# Nanobody mutations at the interface with a Hahella CsbD family protein

The target was a CsbD family protein from unclassified Hahella.

Target sequence: MTPQQQTQSASIDAIKGKWNQHVGAAKVAWGKLTEDEILKSEGNAQKLAGLVQERYALTRDEADEQVKGFLDKCKS

Starting nanobody, numbered sequentially along the chain: QVQLQESGGGLVQPGGSLRLSCAASGTNIDYHFLGWYRQAPGKERELVASILGYDITFYAESVEGRFTISRDNVKNTLYLQMNSLKPEDTAMYYCRDFEENSWGQGTQVTVSS

All structures and binding outcomes described here were computationally predicted, not measured.

## CDR2 and the CDR3 contact with target Tyr56

Round 1 mutated the nanobody's serine 50 to arginine and leucine 52 to asparagine, and the variant ranked worse than the starting template. In that template's CDR2, Ser50 hydrogen-bonded to target Gln66, while Leu52 lay against target Ala29 and Trp30. The variant could not be placed reliably, leaving the cause unresolved.

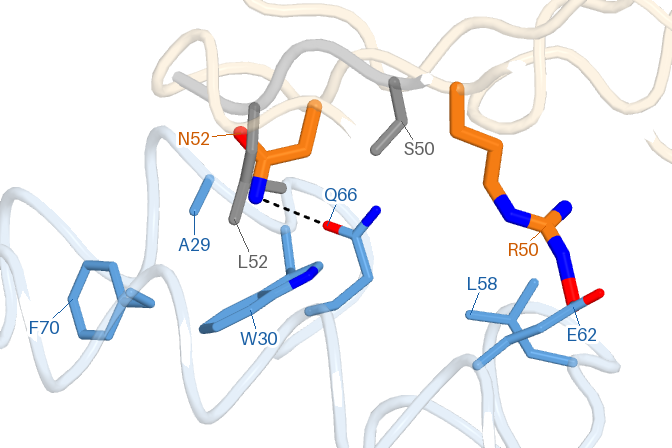
Serine 50 to arginine and leucine 52 to asparagine near target Ala29, Trp30 and Gln66, with old side chains gray, new ones orange and target residues blue. Here and below, any dashes link polar atoms that lie close in one sampled model; the description keeps to bonds found in a majority of the models.

Round 2 combined leucine 52 to asparagine with tyrosine 54 to tryptophan, and came out ahead in the prediction. Tyr54 had made no stable contact, whereas Trp54 spread across target Ala25, Val28, Ala29, Phe70, Lys73 and Cys74, its backbone hydrogen-bonding to Lys73. A large indole plausibly suited this mostly nonpolar helical surface. Asn52 left target Trp30 and hydrogen-bonded to Gln66, and nanobody Gly53 gained a backbone hydrogen bond with target Ala29. Losses included the bond from Ser50 and a salt bridge between nanobody Asp55 and target Lys73. Both mutations entered the template, their separate contributions unknown.

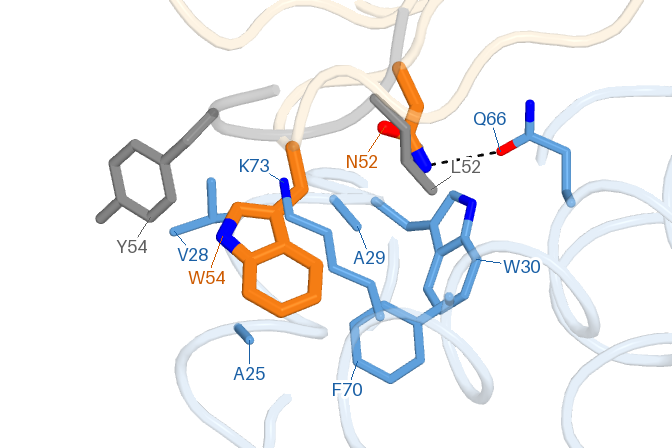
Leucine 52 to asparagine and tyrosine 54 to tryptophan beside target Val28, Ala29, Gln66 and Phe70.

In round 3, glutamate 99 to aspartate in CDR3 was predicted to be neutral and was not retained. Glu99 had rested on target Tyr56 and hydrogen-bonded to it, while the shorter Asp99 only grazed target Lys32 and Tyr56. The Glu99 contact apparently contributed little in this template.

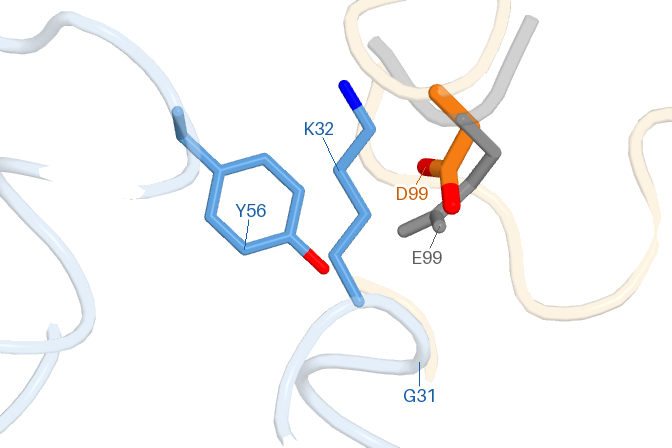
Glutamate 99 to aspartate beside target Gly31, Lys32 and Tyr56.

Glycine 53 to valine and glutamate 99 to proline, paired in round 4, were strongly disfavored by the calculation. No dependable model of the complex emerged. Valine may have crowded the backbone contact with target Ala29, and proline could not reproduce the side-chain bond to target Tyr56, but neither effect was isolated.

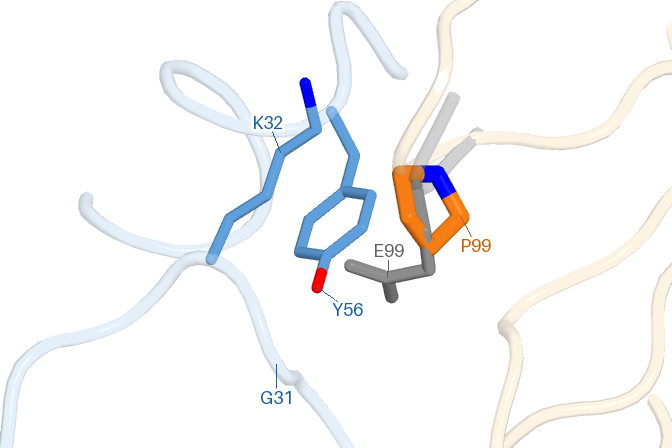
Glutamate 99 to proline near target Gly31, Lys32 and Tyr56, with the variant laid onto the template's pose.

## CDR1, CDR2 and the target helices

Round 5 changed tyrosine 31 to asparagine and isoleucine 56 to valine, a pair expected to enhance affinity. Both smaller residues kept their predecessors' partners: target Val28 for Asn31 in CDR1, and target Gly69, Phe70 and Lys73 for Val56. Nanobody Ser50 regained its hydrogen bond to target Gln66, and Glu99 its bond to the target Gly31 backbone, although Asn52 no longer packed against Gln66. Reduced bulk may have let the loops settle more closely. Both mutations were carried forward.

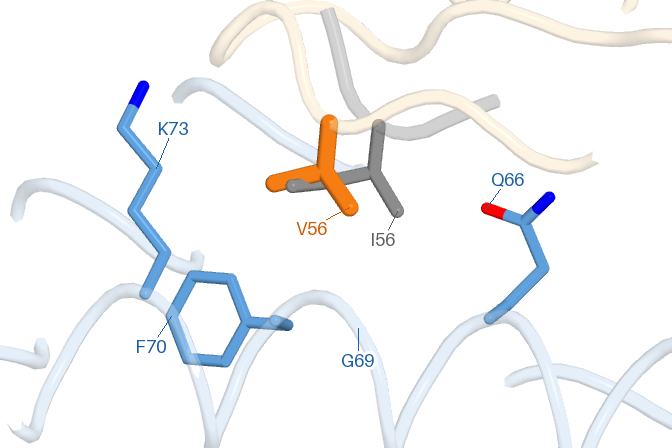
Isoleucine 56 to valine beside target Gly69, Phe70 and Lys73.

In round 6, glycine 53 to phenylalanine with tryptophan 54 to tyrosine ranked far worse. The pair added bulk where the loop backbone met target Ala29 and shrank the ring that covered the neighboring nonpolar patch. Either change might have been responsible, and the modelled pose was too uncertain to distinguish them.

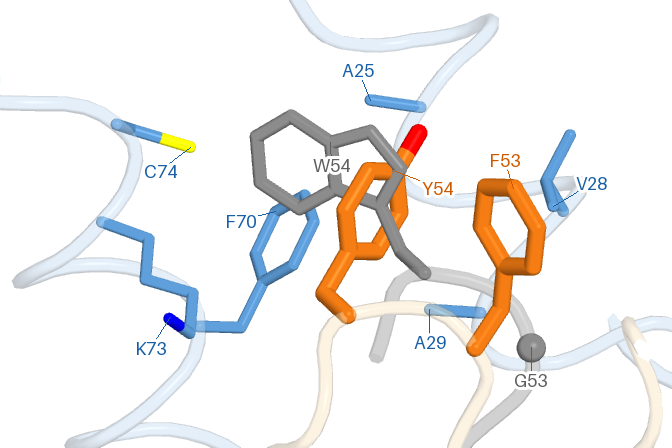
Glycine 53 to phenylalanine and tryptophan 54 to tyrosine near target Val28, Ala29 and Phe70.

Phenylalanine 58 to asparagine, in round 7, was predicted to be beneficial and joined the template. Phe58 had leaned on target Glu65, whereas Asn58 lay against target Gln66. A small amide probably suited this polar stretch of helix better than an aromatic ring, although no new hydrogen bond appeared.

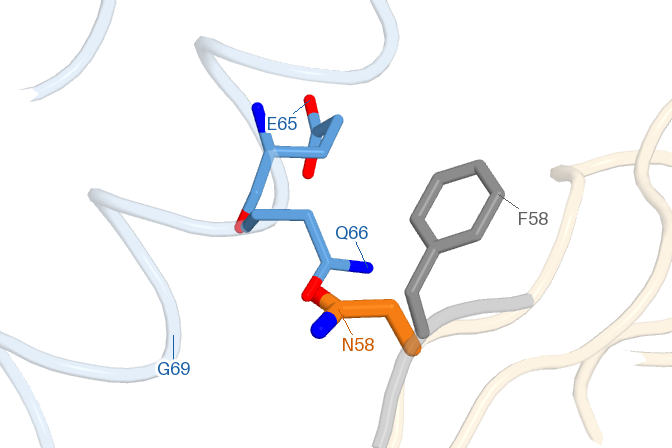
Phenylalanine 58 to asparagine beside target Glu65 and Gln66.

Round 8 changed valine 56 to leucine, which came out behind in the prediction. Leu56 still touched target Gly69 and Phe70 but lost Lys73. This suggested that side-chain shape mattered more here than added hydrophobic bulk.

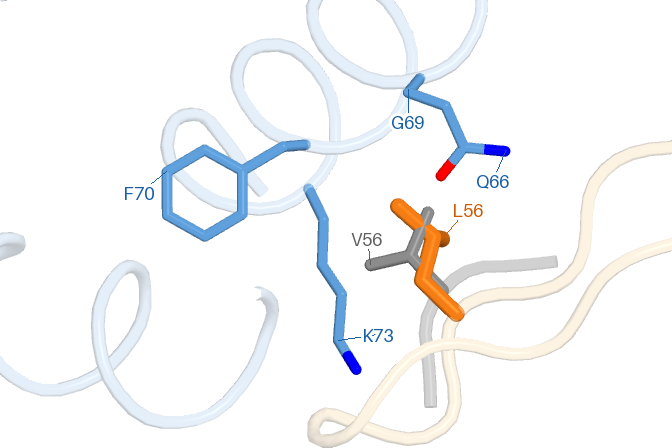
Valine 56 to leucine beside target Gly69, Phe70 and Lys73.

## The target loop at Trp30 to Lys32 and the surface around Glu62

Round 9 returned to glutamate 99 to aspartate, and the calculation disfavored it. In this template, Glu99 hydrogen-bonded to the backbone of target Gly31 and Lys32 and to Tyr56, also packing against Gly31 and Tyr56. Asp99 kept only a hydrogen bond from its own backbone to Lys32. The shorter side chain probably cost more than in round 3 because Glu99 had since become more fully engaged.

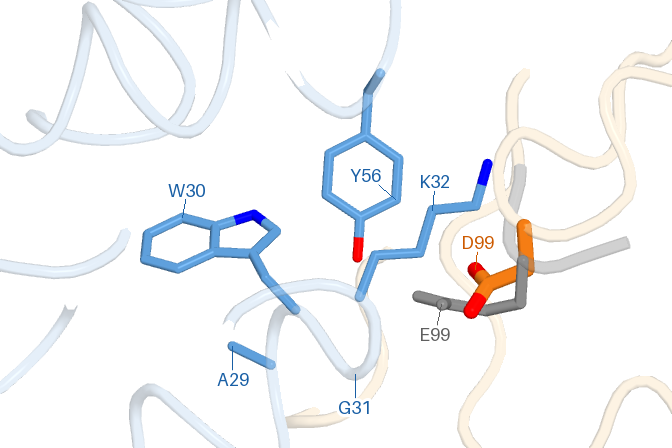
Glutamate 99 to aspartate beside target Gly31, Lys32 and Tyr56.

Phenylalanine 33 to leucine and serine 50 to arginine, in round 10, were together expected to reduce affinity. Phe33 in CDR1 had nestled among target Trp30, Tyr56, Leu58 and Gln66, of which Leu33 reached only Tyr56. Arg50 replaced the serine's hydrogen bond to target Gln66 with packing there and a salt bridge to Glu62. Nanobody Asn31 and Asn52 gained hydrogen bonds, but Leu47, Val56 and Asn58 lost contact with target Glu62, Lys73 and Gln66, respectively. The new polar interactions apparently did not repay the lost packing.

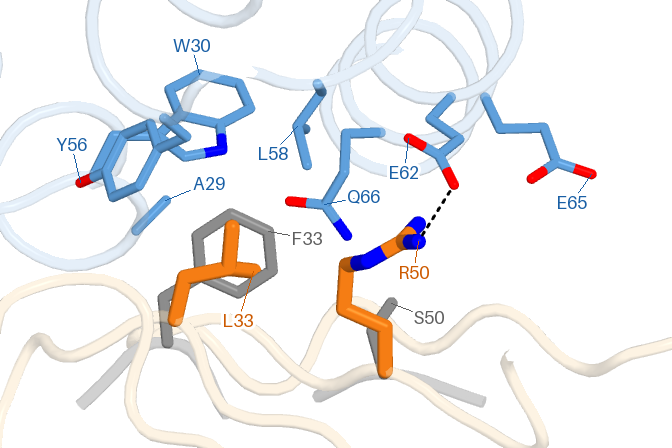
Phenylalanine 33 to leucine and serine 50 to arginine near target Trp30, Tyr56, Glu62 and Gln66.

Round 11 paired serine 50 to arginine with glutamate 99 to aspartate and fell far behind in the prediction. Arg50 again bridged to target Glu62, with the same losses at nanobody positions 47, 56 and 58, while Asp99 merely brushed target Gly31, Lys32 and Tyr56. Disturbing both regions may explain a larger penalty than Asp99 incurred alone.

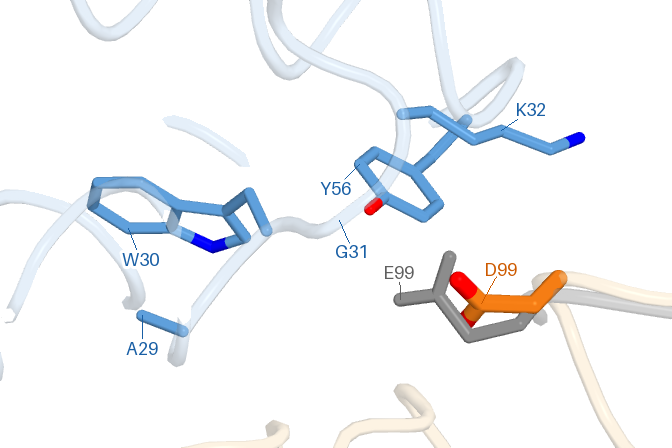
Glutamate 99 to aspartate near target Trp30, Gly31, Lys32 and Tyr56.

## The target's Phe70 patch and the region around Gln66

For round 12, tryptophan 54 to phenylalanine with valine 56 to isoleucine was predicted to be strongly deleterious. Phe54 lost target Phe70, Cys74 and the backbone bond to Lys73, whereas Ile56 touched the same residues as valine. Reduced coverage of the nonpolar patch was a plausible contributor.

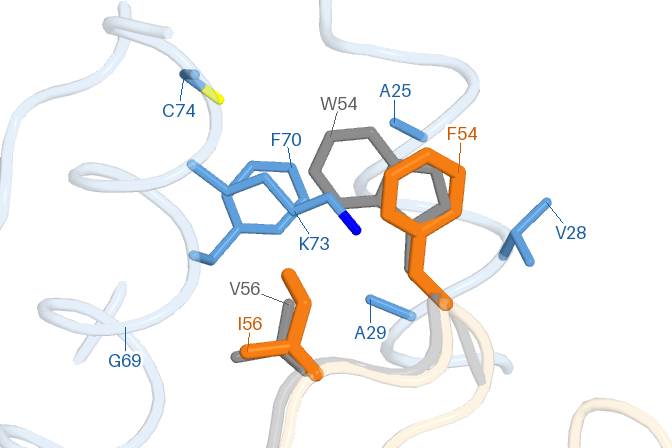
Tryptophan 54 to phenylalanine and valine 56 to isoleucine near target Val28, Phe70, Lys73 and Cys74.

Round 13 introduced aspartate 30 to serine and serine 50 to arginine, and ranked worse. Neither residue at nanobody position 30 made a lasting target contact, so suspicion fell mainly on Arg50. Its salt bridge to target Glu62 again came at the expense of the serine's hydrogen bond and of packing by nanobody Leu47 and Val56.

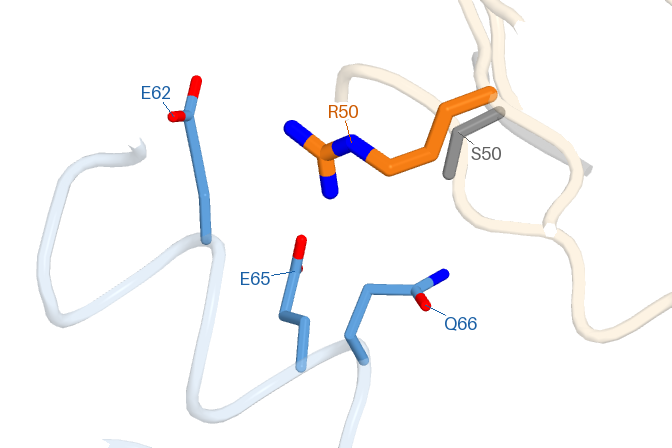
Serine 50 to arginine beside target Glu62, Glu65 and Gln66.

Tryptophan 54 to phenylalanine alone, in round 14, was disfavored by the calculation. The smaller ring retained target Ala25, Ala29, Phe70 and Lys73 but missed Val28 and Cys74, suggesting that the indole's breadth mattered. The milder penalty than in round 12 implied that Ile56 had added to that loss.

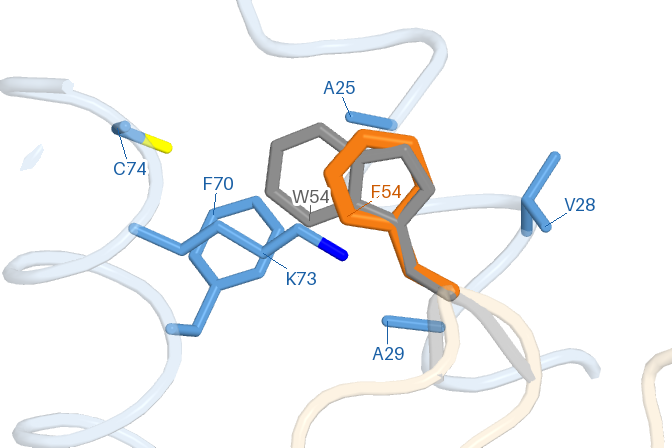
Tryptophan 54 to phenylalanine beside target Ala25, Val28, Phe70 and Cys74.

In round 15, phenylalanine 33 to leucine alone was expected to reduce affinity sharply. Leu33 kept target Tyr56 but lost Trp30, Leu58 and Gln66, and nanobody Asn58 also left Gln66. Leucine seemed unable to span the site filled by the flat aromatic ring.

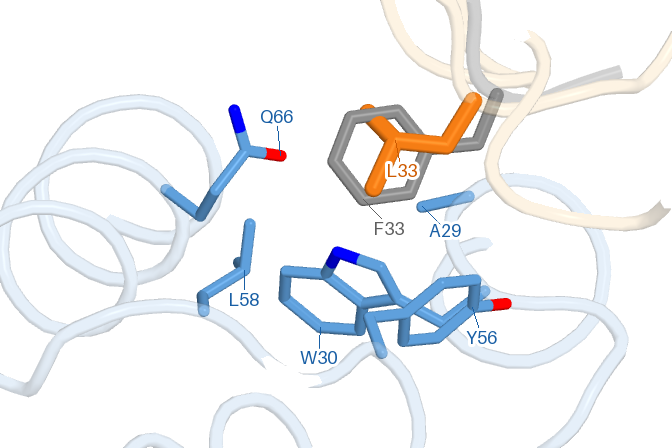
Phenylalanine 33 to leucine beside target Trp30, Tyr56, Leu58 and Gln66.

Round 16 combined serine 50 to arginine with valine 56 to isoleucine and ranked far worse. Ile56 preserved valine's contacts, and Arg50 formed its salt bridge with target Glu62, which nanobody Leu47 no longer touched. Farther away, nanobody Glu99 lost its bonds to the target Gly31 and Lys32 backbone, suggesting that the added bulk had shifted the nanobody.

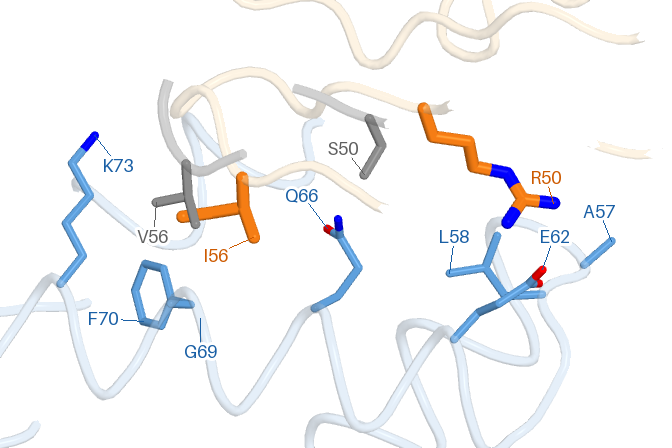
Serine 50 to arginine and valine 56 to isoleucine near target Glu62, Gln66, Gly69 and Phe70.

Phenylalanine 33 to leucine with glutamate 99 to aspartate, in round 17, was predicted to be deleterious. Leu33 reached target Tyr56 and Gln66 but not Trp30 or Leu58. Asp99 only rested on target Lys32, to which nanobody Phe98 lost its backbone hydrogen bond. The contacts did not clearly explain why this pair, like that of round 10, fared less badly than Leu33 alone.

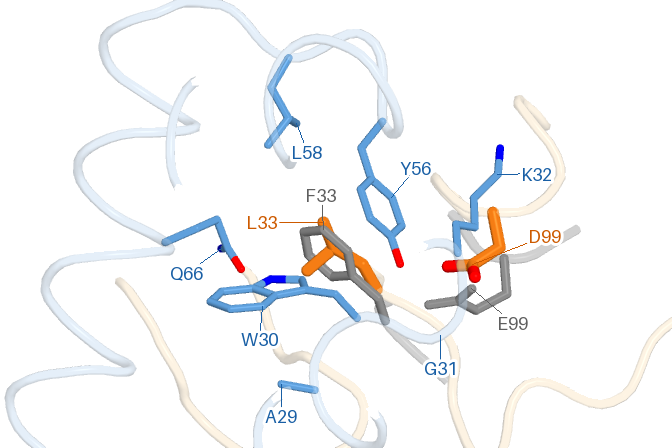
Phenylalanine 33 to leucine and glutamate 99 to aspartate near target Trp30, Lys32, Tyr56 and Leu58.

## The interface as a whole

The round 7 template was the best design overall, ranking far better than the start with a confidently predicted interface. It carried the new residues Asn31, Asn52, Trp54, Val56 and Asn58.

Final nanobody: QVQLQESGGGLVQPGGSLRLSCAASGTNIDNHFLGWYRQAPGKERELVASINGWDVTNYAESVEGRFTISRDNVKNTLYLQMNSLKPEDTAMYYCRDFEENSWGQGTQVTVSS

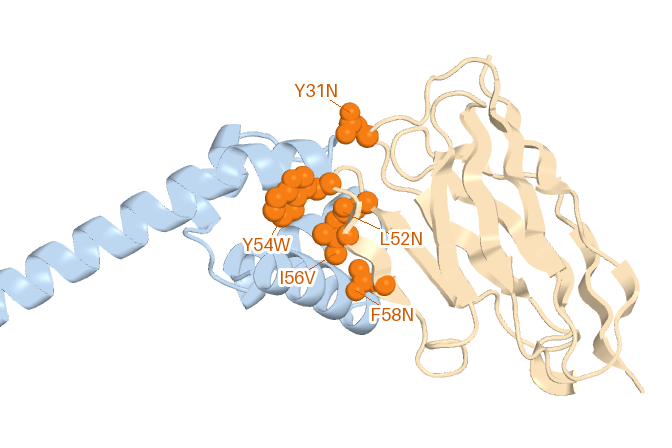
The final complex, with the target pale blue, the nanobody pale orange and side chains that differ from the start as orange spheres.

The predictions favored large aromatic side chains at two nanobody positions: tryptophan at 54, spanning the target surface from Val28 to Cys74, and phenylalanine at 33, among target Trp30, Tyr56 and Leu58. Nanobody Phe98 also packed against the latter site, though it was never varied. Glutamate at 99 supplied the reach to hydrogen-bond with the target's Gly31 and Lys32 backbone and with Tyr56.

Elsewhere, the calculations preferred compact residues: glycine at 53 against target Ala29, valine at 56 against target Gly69 and Phe70, and polar serine at 50 and asparagine at 58 beside target Gln66. They argued against smaller side chains at 33, 54 or 99 and bulkier ones at 53 or 56, although position 53 was changed only in pairs. Arginine at 50 was also never tested alone, but every variant containing it ranked worse, even when it formed a salt bridge with target Glu62.